Side-chain recognition in a minibinder against a DUF4145 protein

The binder covered a mostly helical surface of a DUF4145 domain-containing protein from Streptomyces, where a stretch of small and nonpolar side chains lay between charged residues and bordering loops. The binder, 63 residues long, met this surface with two helices.

Target sequence: MVEARACFDAKLYTAAAVMVRRTLEGMCIEQGTQKKVLFQALQELRDIGKIEGRLFEWAQALRVLGNQGAHFSEESVRREDAADALSLAEALLNYIYVFTAKYEEFQKRRQASAN

Starting binder: SEIERLEQVIEVNTAGFKDFLGFARKEYKKGELKKAKLALRIAIKFYRTAARSVRLLKAEIAQ

Co-folded model of the target and the binder:
Amino acid sequence: MVEARACFDAKLYTAAAVMVRRTLEGMCIEQGTQKKVLFQALQELRDIGKIEGRLFEWAQALRVLGNQGAHFSEESVRREDAADALSLAEALLNYIYVFTAKYEEFQKRRQASAN
Amino acid sequence: SEIERLEQVIEVNTAGFKDFLGFARKEYKKGELKKAKLALRIAIKFYRTAARSVRLLKAEIAQ
Repeated sequence: MVEARACFDAKLYTAAAVMVRRTLEGMCIEQGTQKKVLFQALQELRDIGKIEGRLFEWAQALRVLGNQGAHFSEESVRREDAADALSLAEALLNYIYVFTAKYEEFQKRRQASAN
Repeated sequence: SEIERLEQVIEVNTAGFKDFLGFARKEYKKGELKKAKLALRIAIKFYRTAARSVRLLKAEIAQ
């Protein structure tokens, strides 16, 4: 996400959106998805319970925006869309890497207390 | 498998390298040297990650 923010701050909004897509691809690999296509990898994350509902919809929207940026070099991603993409990507990554870990730790403490 | 994981890392980072090299060339042609330098720096990071992953893949196959 550091690189995506650097692109945004430099007013490279299309590059920021593409960087968000590459970050999502890296996240899927780290989470152990086997599907090569990002669309299917995000479905795999949903199916195994790592993302659901609105988070899945956000991830798919970020994938689509990143595709547009990579495919049409003359059509720029707007600043507002790039800003939303950064915010949504940060929320998604925080959910997967930080929030889930904290919830699991909380559950372990409650289970230990019930014994 | 680790082999499959490394192959995916190589593919994603190679794609990132191509994307940002393209952005760097585009900004360079516009005379936007600061933007071109940023995009090129990002492209180099993608390349280095792919190259390291290729070395790891070769080691994994050799075992």

All structures and binding effects described here were computed, and would need confirmation by experiment. Each candidate was made from, and compared with, the best design up to that point, called the parent sequence. Substitutions always refer to the binder, and target residues are identified as such.

1. The first candidate carried E11R + F20Q on helix 1. E11 had grazed target K36, while F20 lay against target C7, A15 and M19. Predicted affinity decreased sharply, and no reliable bound structure emerged. A polar amide probably suited the nonpolar patch poorly, although the charge reversal at position 11 may have contributed.

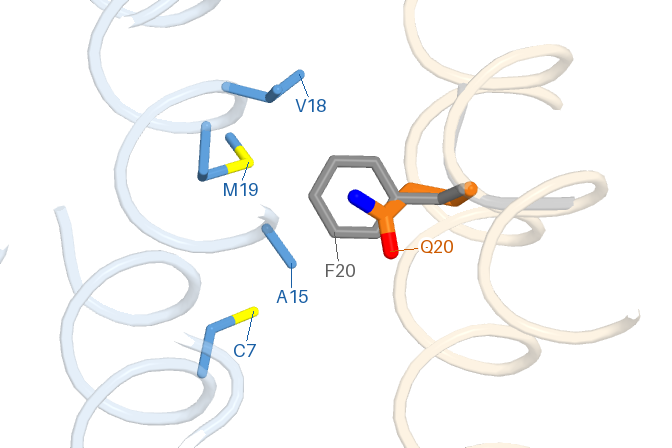
F20Q overlaid on the parent's pose near target C7, A15 and M19, with the old side chain gray, the new one orange and target residues blue. These views use one predicted model apiece and draw its polar contacts as dashes; the text goes by what most predictions agree on, which may be fewer bonds.

2. F20W alone enlarged the ring resting on target C7, A15 and M19. It was predicted to be strongly deleterious, leaving the binder without a dependable placement. Aromatic character was evidently not enough, and the indole may have been too bulky for the site.

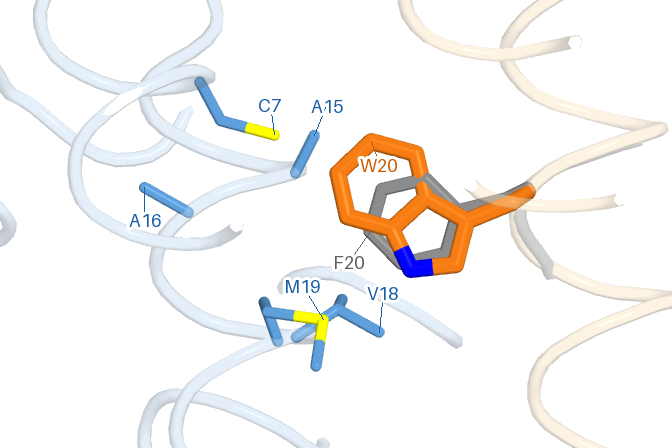
F20W overlaid on the parent's pose near target C7, A15 and M19.

3. A15F replaced a helix 1 alanine that had only brushed target R22. This candidate was far inferior by the score, and its binding mode was uncertain. The slight original contact may have concealed a tight space, with room for a methyl group but not a ring.

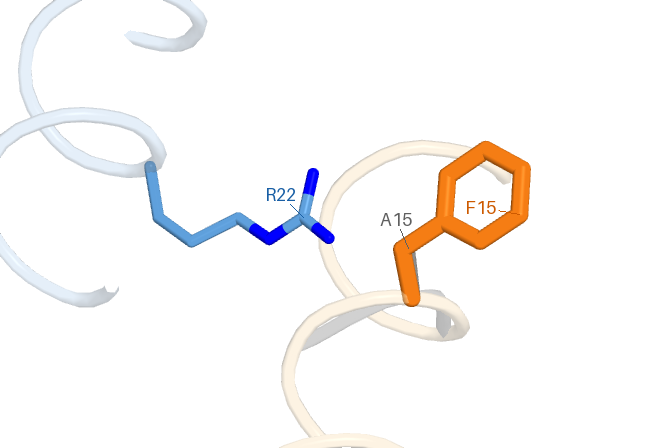
A15F overlaid on the parent's pose beside target R22.

4. K26R + K45L altered a lysine on each helix. K26 had hydrogen-bonded to the backbone of target S73, and K45 had formed a salt bridge with target E3. Predicted affinity decreased. R26 scarcely reached target S73, and L45 touched target E3 without offering it a countercharge. Either lost polar interaction could have been responsible.

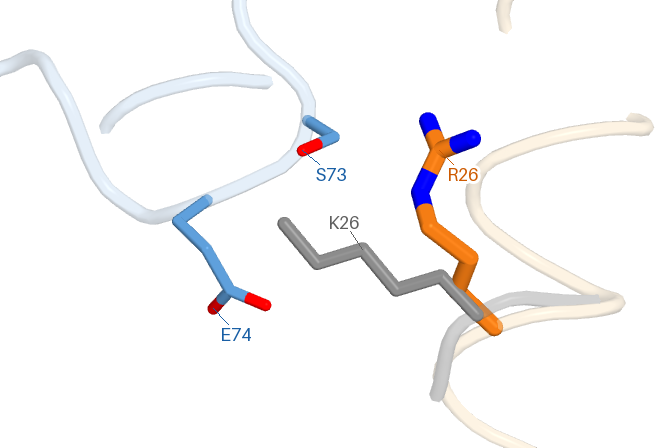
K26R beside target S73 and E74.

5. In F20R + F23Y, both interface phenylalanines of helix 1 changed. F20 had covered target C7, A15 and M19, and F23 target T14, A15 and V18. The pair was expected to hurt badly, and no credible complex was obtained. Burying a charge at position 20 was a plausible cause, but the added tyrosine hydroxyl could not be excluded.

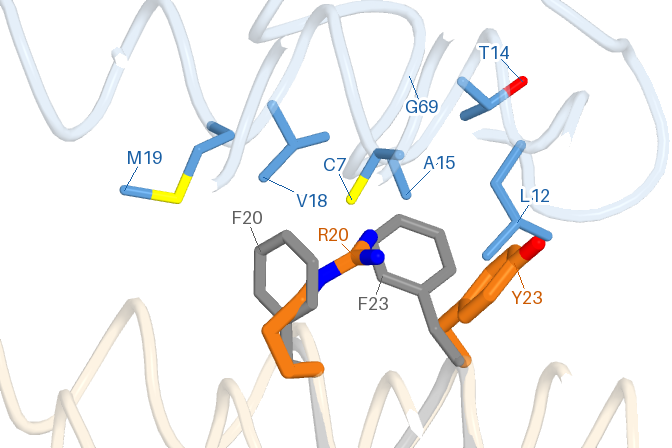
F20R + F23Y overlaid on the parent's pose near target C7, T14, A15, V18 and M19.

6. A15Y revisited the alanine at the edge of target R22. A large decrease in predicted affinity followed, with no trustworthy pose. Tyrosine's capacity for hydrogen bonding brought no rescue, and the matching results for two aromatic residues suggested crowding.

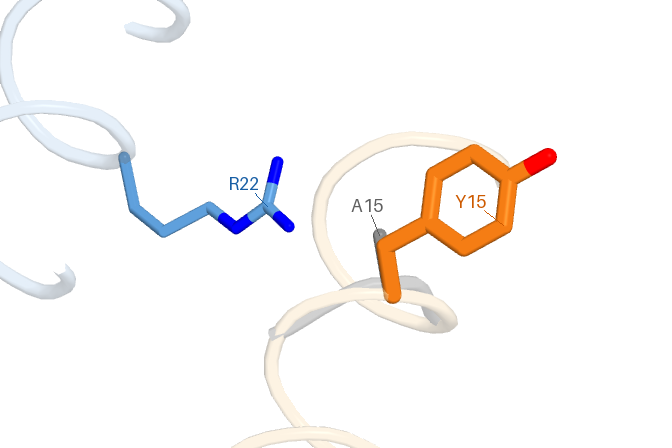
A15Y overlaid on the parent's pose beside target R22.

7. Q8R lengthened a helix 1 side chain that had leaned on target I29. Predicted affinity increased, and this candidate became the parent sequence. R8 kept that contact, reached target K36, and hydrogen-bonded to the T33 side chain and the T33 and K35 backbone of the target. Arginine's length and multiple donors probably let it engage a loop that glutamine had left unused.

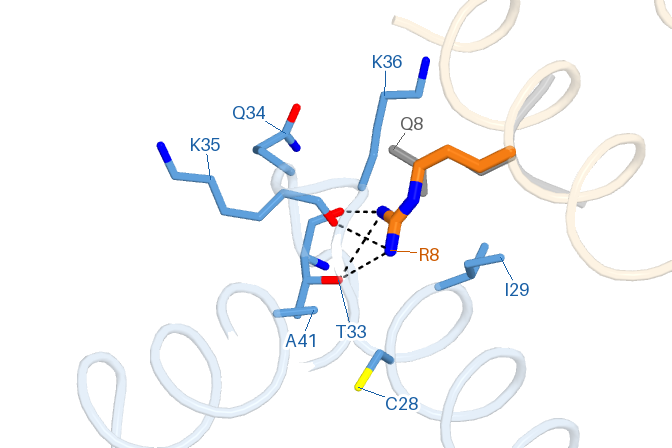
Q8R with target I29 and the loop from T33 to K36.

8. V12N + D19Q placed two amides on helix 1. V12 had rested against target E25, while D19 touched target V18 and formed a salt bridge with target R22. By the score, the candidate was much inferior, and it could not be positioned with confidence. Losing a nonpolar contact and a charge pair together may have been too costly.

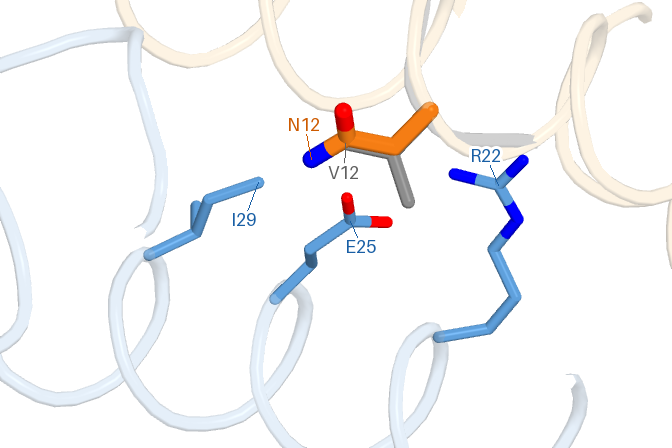
V12N overlaid on the parent's pose near target R22, E25 and I29.

9. V12N + A39L combined a change at the valine contacting target E25 with one at a helix 2 alanine that had no persistent target contact. The combination was predicted to be about neutral and was not carried forward. N12 stayed against target E25 and hydrogen-bonded to the backbone and side chain of target R22. L39 reached target L12, while binder F20 lost target C7. Gains and losses may have cancelled.

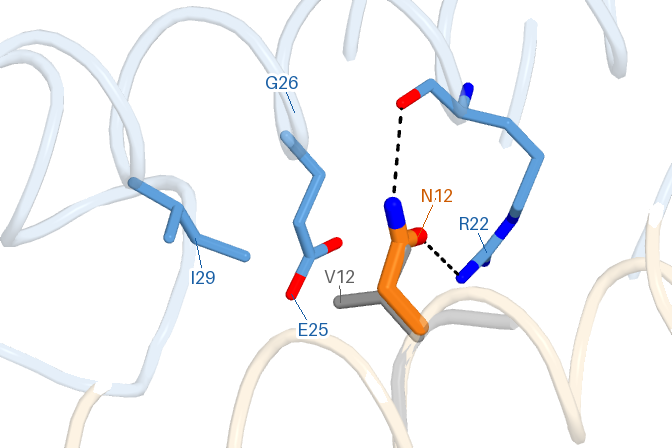
V12N among target R22, E25 and I29.

10. V12N was then made alone, at the same valine beside target E25. The substitution was expected to hurt. N12 retained that contact but made no hydrogen bonds to target R22, so it may have been partly buried without compensation. The comparison implied that A39L had offset a cost in candidate 9.

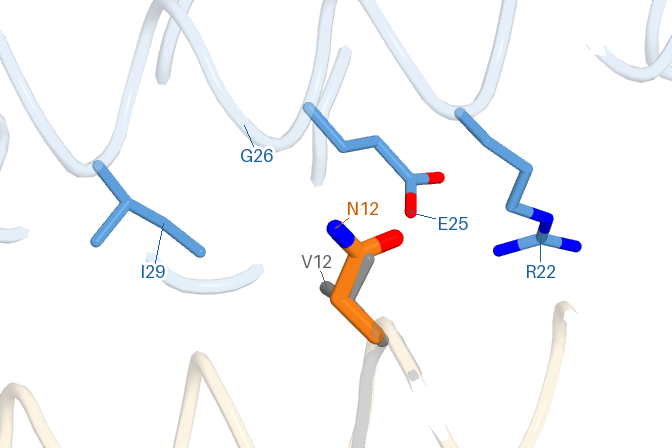
V12N with target R22, E25 and I29.

11. D19Q + L38M changed the aspartate that contacted target V18 and paired with target R22, along with a helix 2 leucine touching target A6. Predicted affinity decreased steeply, and the complex was poorly defined. The missing charge pair, shared with candidate 8, was a suspect, but neither substitution had been isolated.

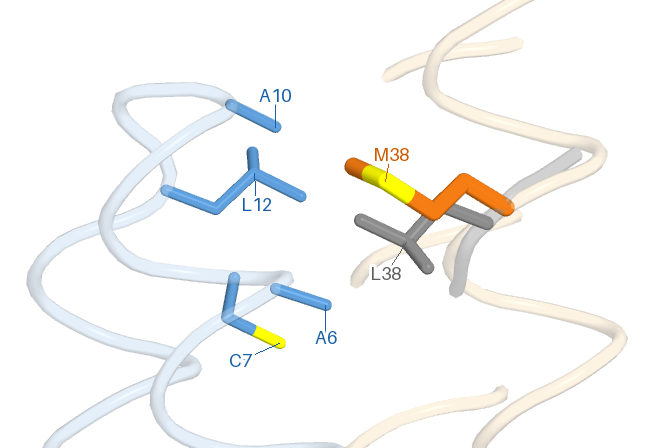
L38M overlaid on the parent's pose near target A6, C7 and A10.

12. With V12N + L38M, the residues replaced were those against target E25 and A6, respectively. The result was predicted to be severely deleterious. N12 still met target E25, and M38 spread across target A6, C7 and A10. The contacts did not explain why the loss exceeded that of V12N alone.

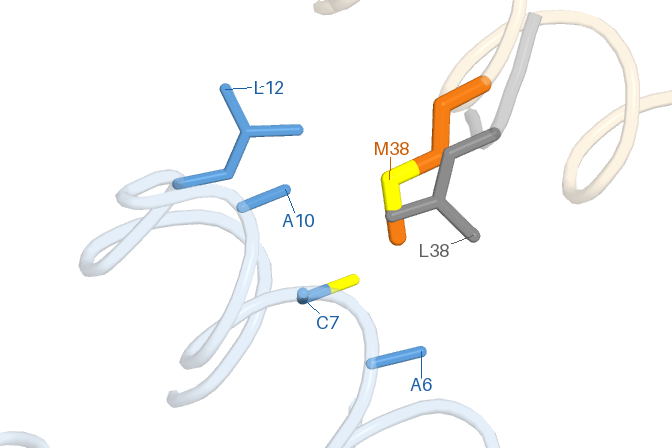
L38M with target A6, C7 and A10.

13. F23L removed the ring covering target T14, A15 and V18. This candidate was inferior by the score. L23 met target F72 instead, as did binder D19 and F20. Target V18 exchanged binder D19 for F20, and contacts from binder F20 to target C7 and binder E27 to target L12 disappeared. The broad ring had probably helped hold the interface in register.

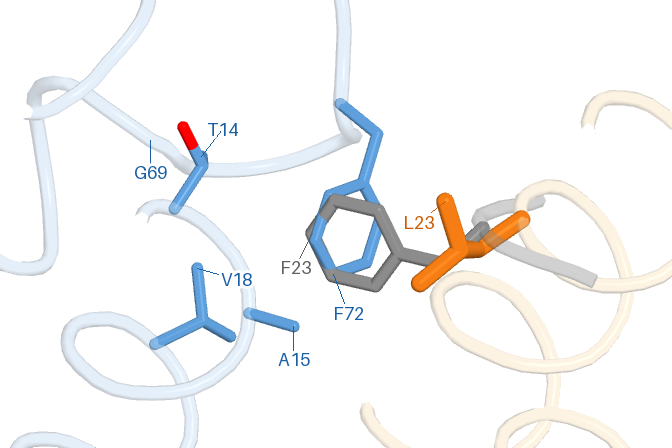
F23L near target T14, A15, V18 and F72.

14. L38M by itself exchanged the branched side chain on target A6 for a flexible one. Predicted affinity decreased, even though M38 touched target A6, C7 and A10. Wider contact did not ensure a better fit, perhaps because ordering methionine carried a cost that these surroundings did not repay.

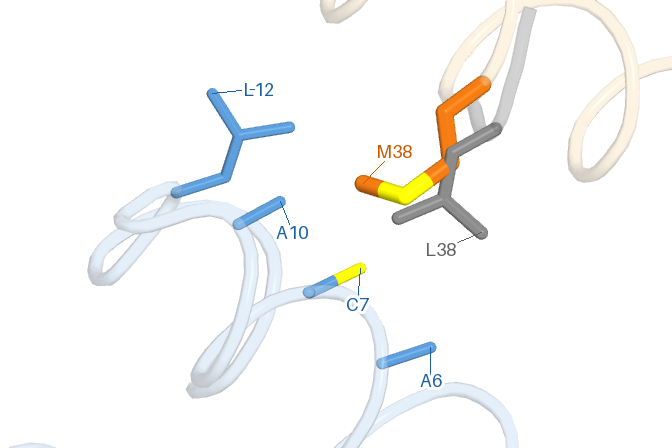
L38M beside target A6, C7 and A10.

15. L38M + A39L changed neighbors on helix 2, the leucine on target A6 and the alanine without a steady partner. Together they were predicted to be beneficial, and they joined Q8R in the parent sequence. M38 contacted target A6 and C7, L39 met target L12, and binder K35 gained a hydrogen bond to the backbone of target A10. Binder R8 lost target K36, and binder F20 lost target C7. Read with candidates 9, 10 and 14, this pointed to useful leucine-to-leucine packing by L39, although A39L was never tested alone.

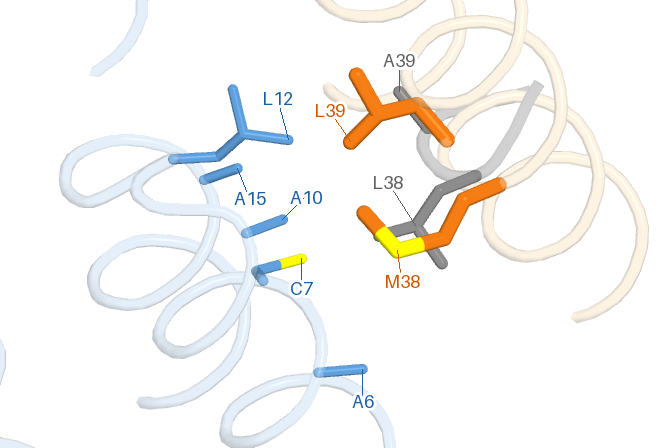
L38M + A39L with target A6, C7, A10 and L12.

16. V12N + Y47F replaced the valine, now against target E25 and I29, and a helix 2 tyrosine with no lasting target contact. The pair was expected to hurt. N12 hydrogen-bonded to target R22 and kept target E25 but lost target I29, while F47 also made no stable contact. The visible changes implicated position 12, without ruling out an indirect effect of Y47F.

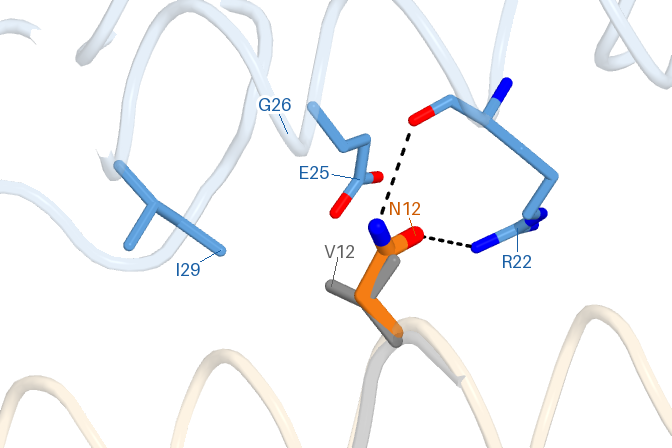
V12N near target R22, E25 and I29.

17. R8Q + F46H restored the original glutamine and changed a helix 2 ring. R8 had bridged target I29, T33 and K35, and F46 had lain against target M19 and R22. Predicted affinity decreased greatly, with no convincing bound arrangement. Because the starting design had formed a complex with Q8, the smaller, more polar histidine probably added to the cost of the reversion.

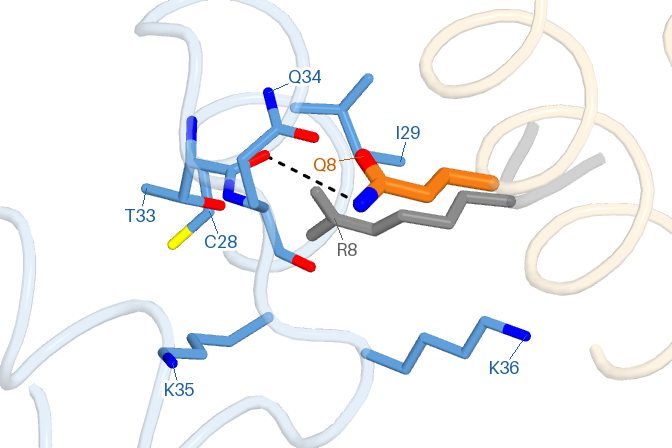
R8Q near target I29 and the loop from T33 to K36.

18. V12N was tested singly in the current parent sequence, where valine touched target E25 and I29. It was predicted to be deleterious. N12 hydrogen-bonded to the backbone and side chain of target R22 but left both former partners, and binder R8 regained target K36. Even with these bonds and L39 present, asparagine apparently could not replace valine's nonpolar fit.

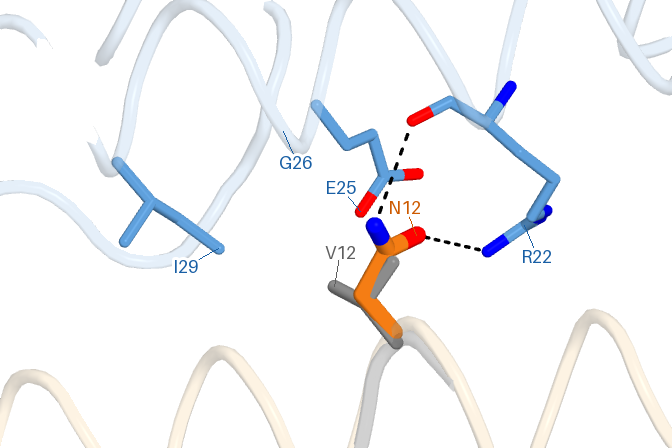
V12N alongside target R22, E25 and I29.

19. D19Q alone neutralized the aspartate that touched target V18 and paired with target R22. The candidate proved inferior by the score. Q19 offered target R22 only a hydrogen bond and lost target V18, while binder R8 again touched target K36. A neutral amide was probably a weaker partner for arginine. The larger losses in candidates 8 and 11 may have reflected their second substitutions or their earlier parent sequence.

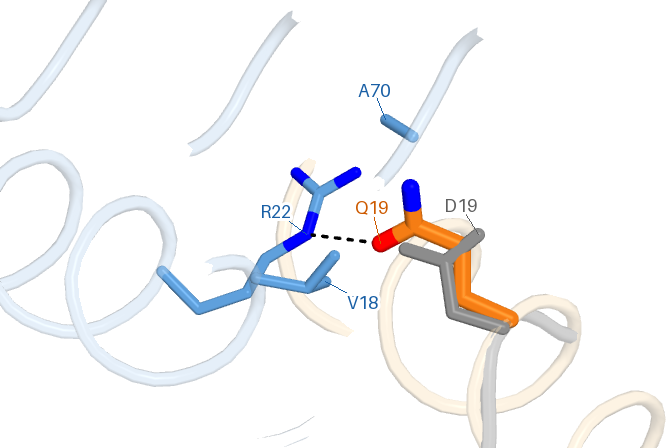
D19Q with target V18, R22 and A70.

The best design was candidate 15, carrying Q8R + L38M + A39L. It was far superior to the starting binder by the score, and its interface was modelled with confidence.

Final binder: SEIERLERVIEVNTAGFKDFLGFARKEYKKGELKKAKMLLRIAIKFYRTAARSVRLLKAEIAQ

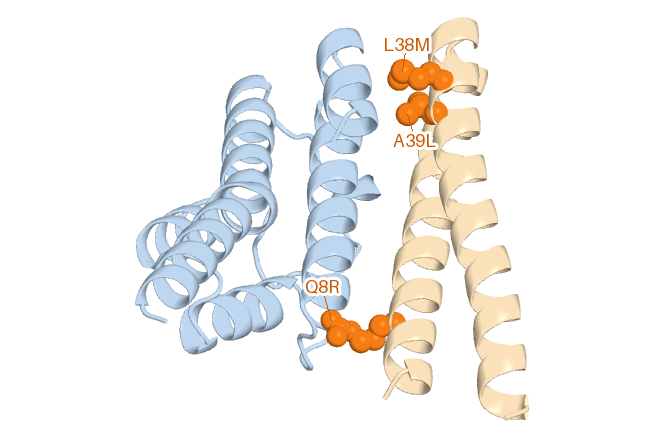
The final complex, with the target pale blue, the binder pale orange and side chains that differ from the start shown as orange spheres.

For this target, the predictions favored a closely fitted nonpolar center, with binder F20 and F23 over target T14, A15, V18 and M19, and binder F46 against target M19 and R22. They also favored a compact nonpolar residue at binder position 12, by target E25 and I29, and leucine at binder position 39 against target L12. Methionine at binder position 38 was favored only alongside that leucine.

Around this center, the preferred polar groups were binder R8 donating hydrogen bonds to the target loop at T33 and K35, and binder D19 pairing with target R22. Binder K26 and K45, facing target S73 and E3, appeared worth keeping, though they were tested only together. The predictions argued against aromatic rings at binder position 15, tryptophan and probably polar residues at 20, leucine at 23, asparagine at 12 and loss of the negative charge at 19.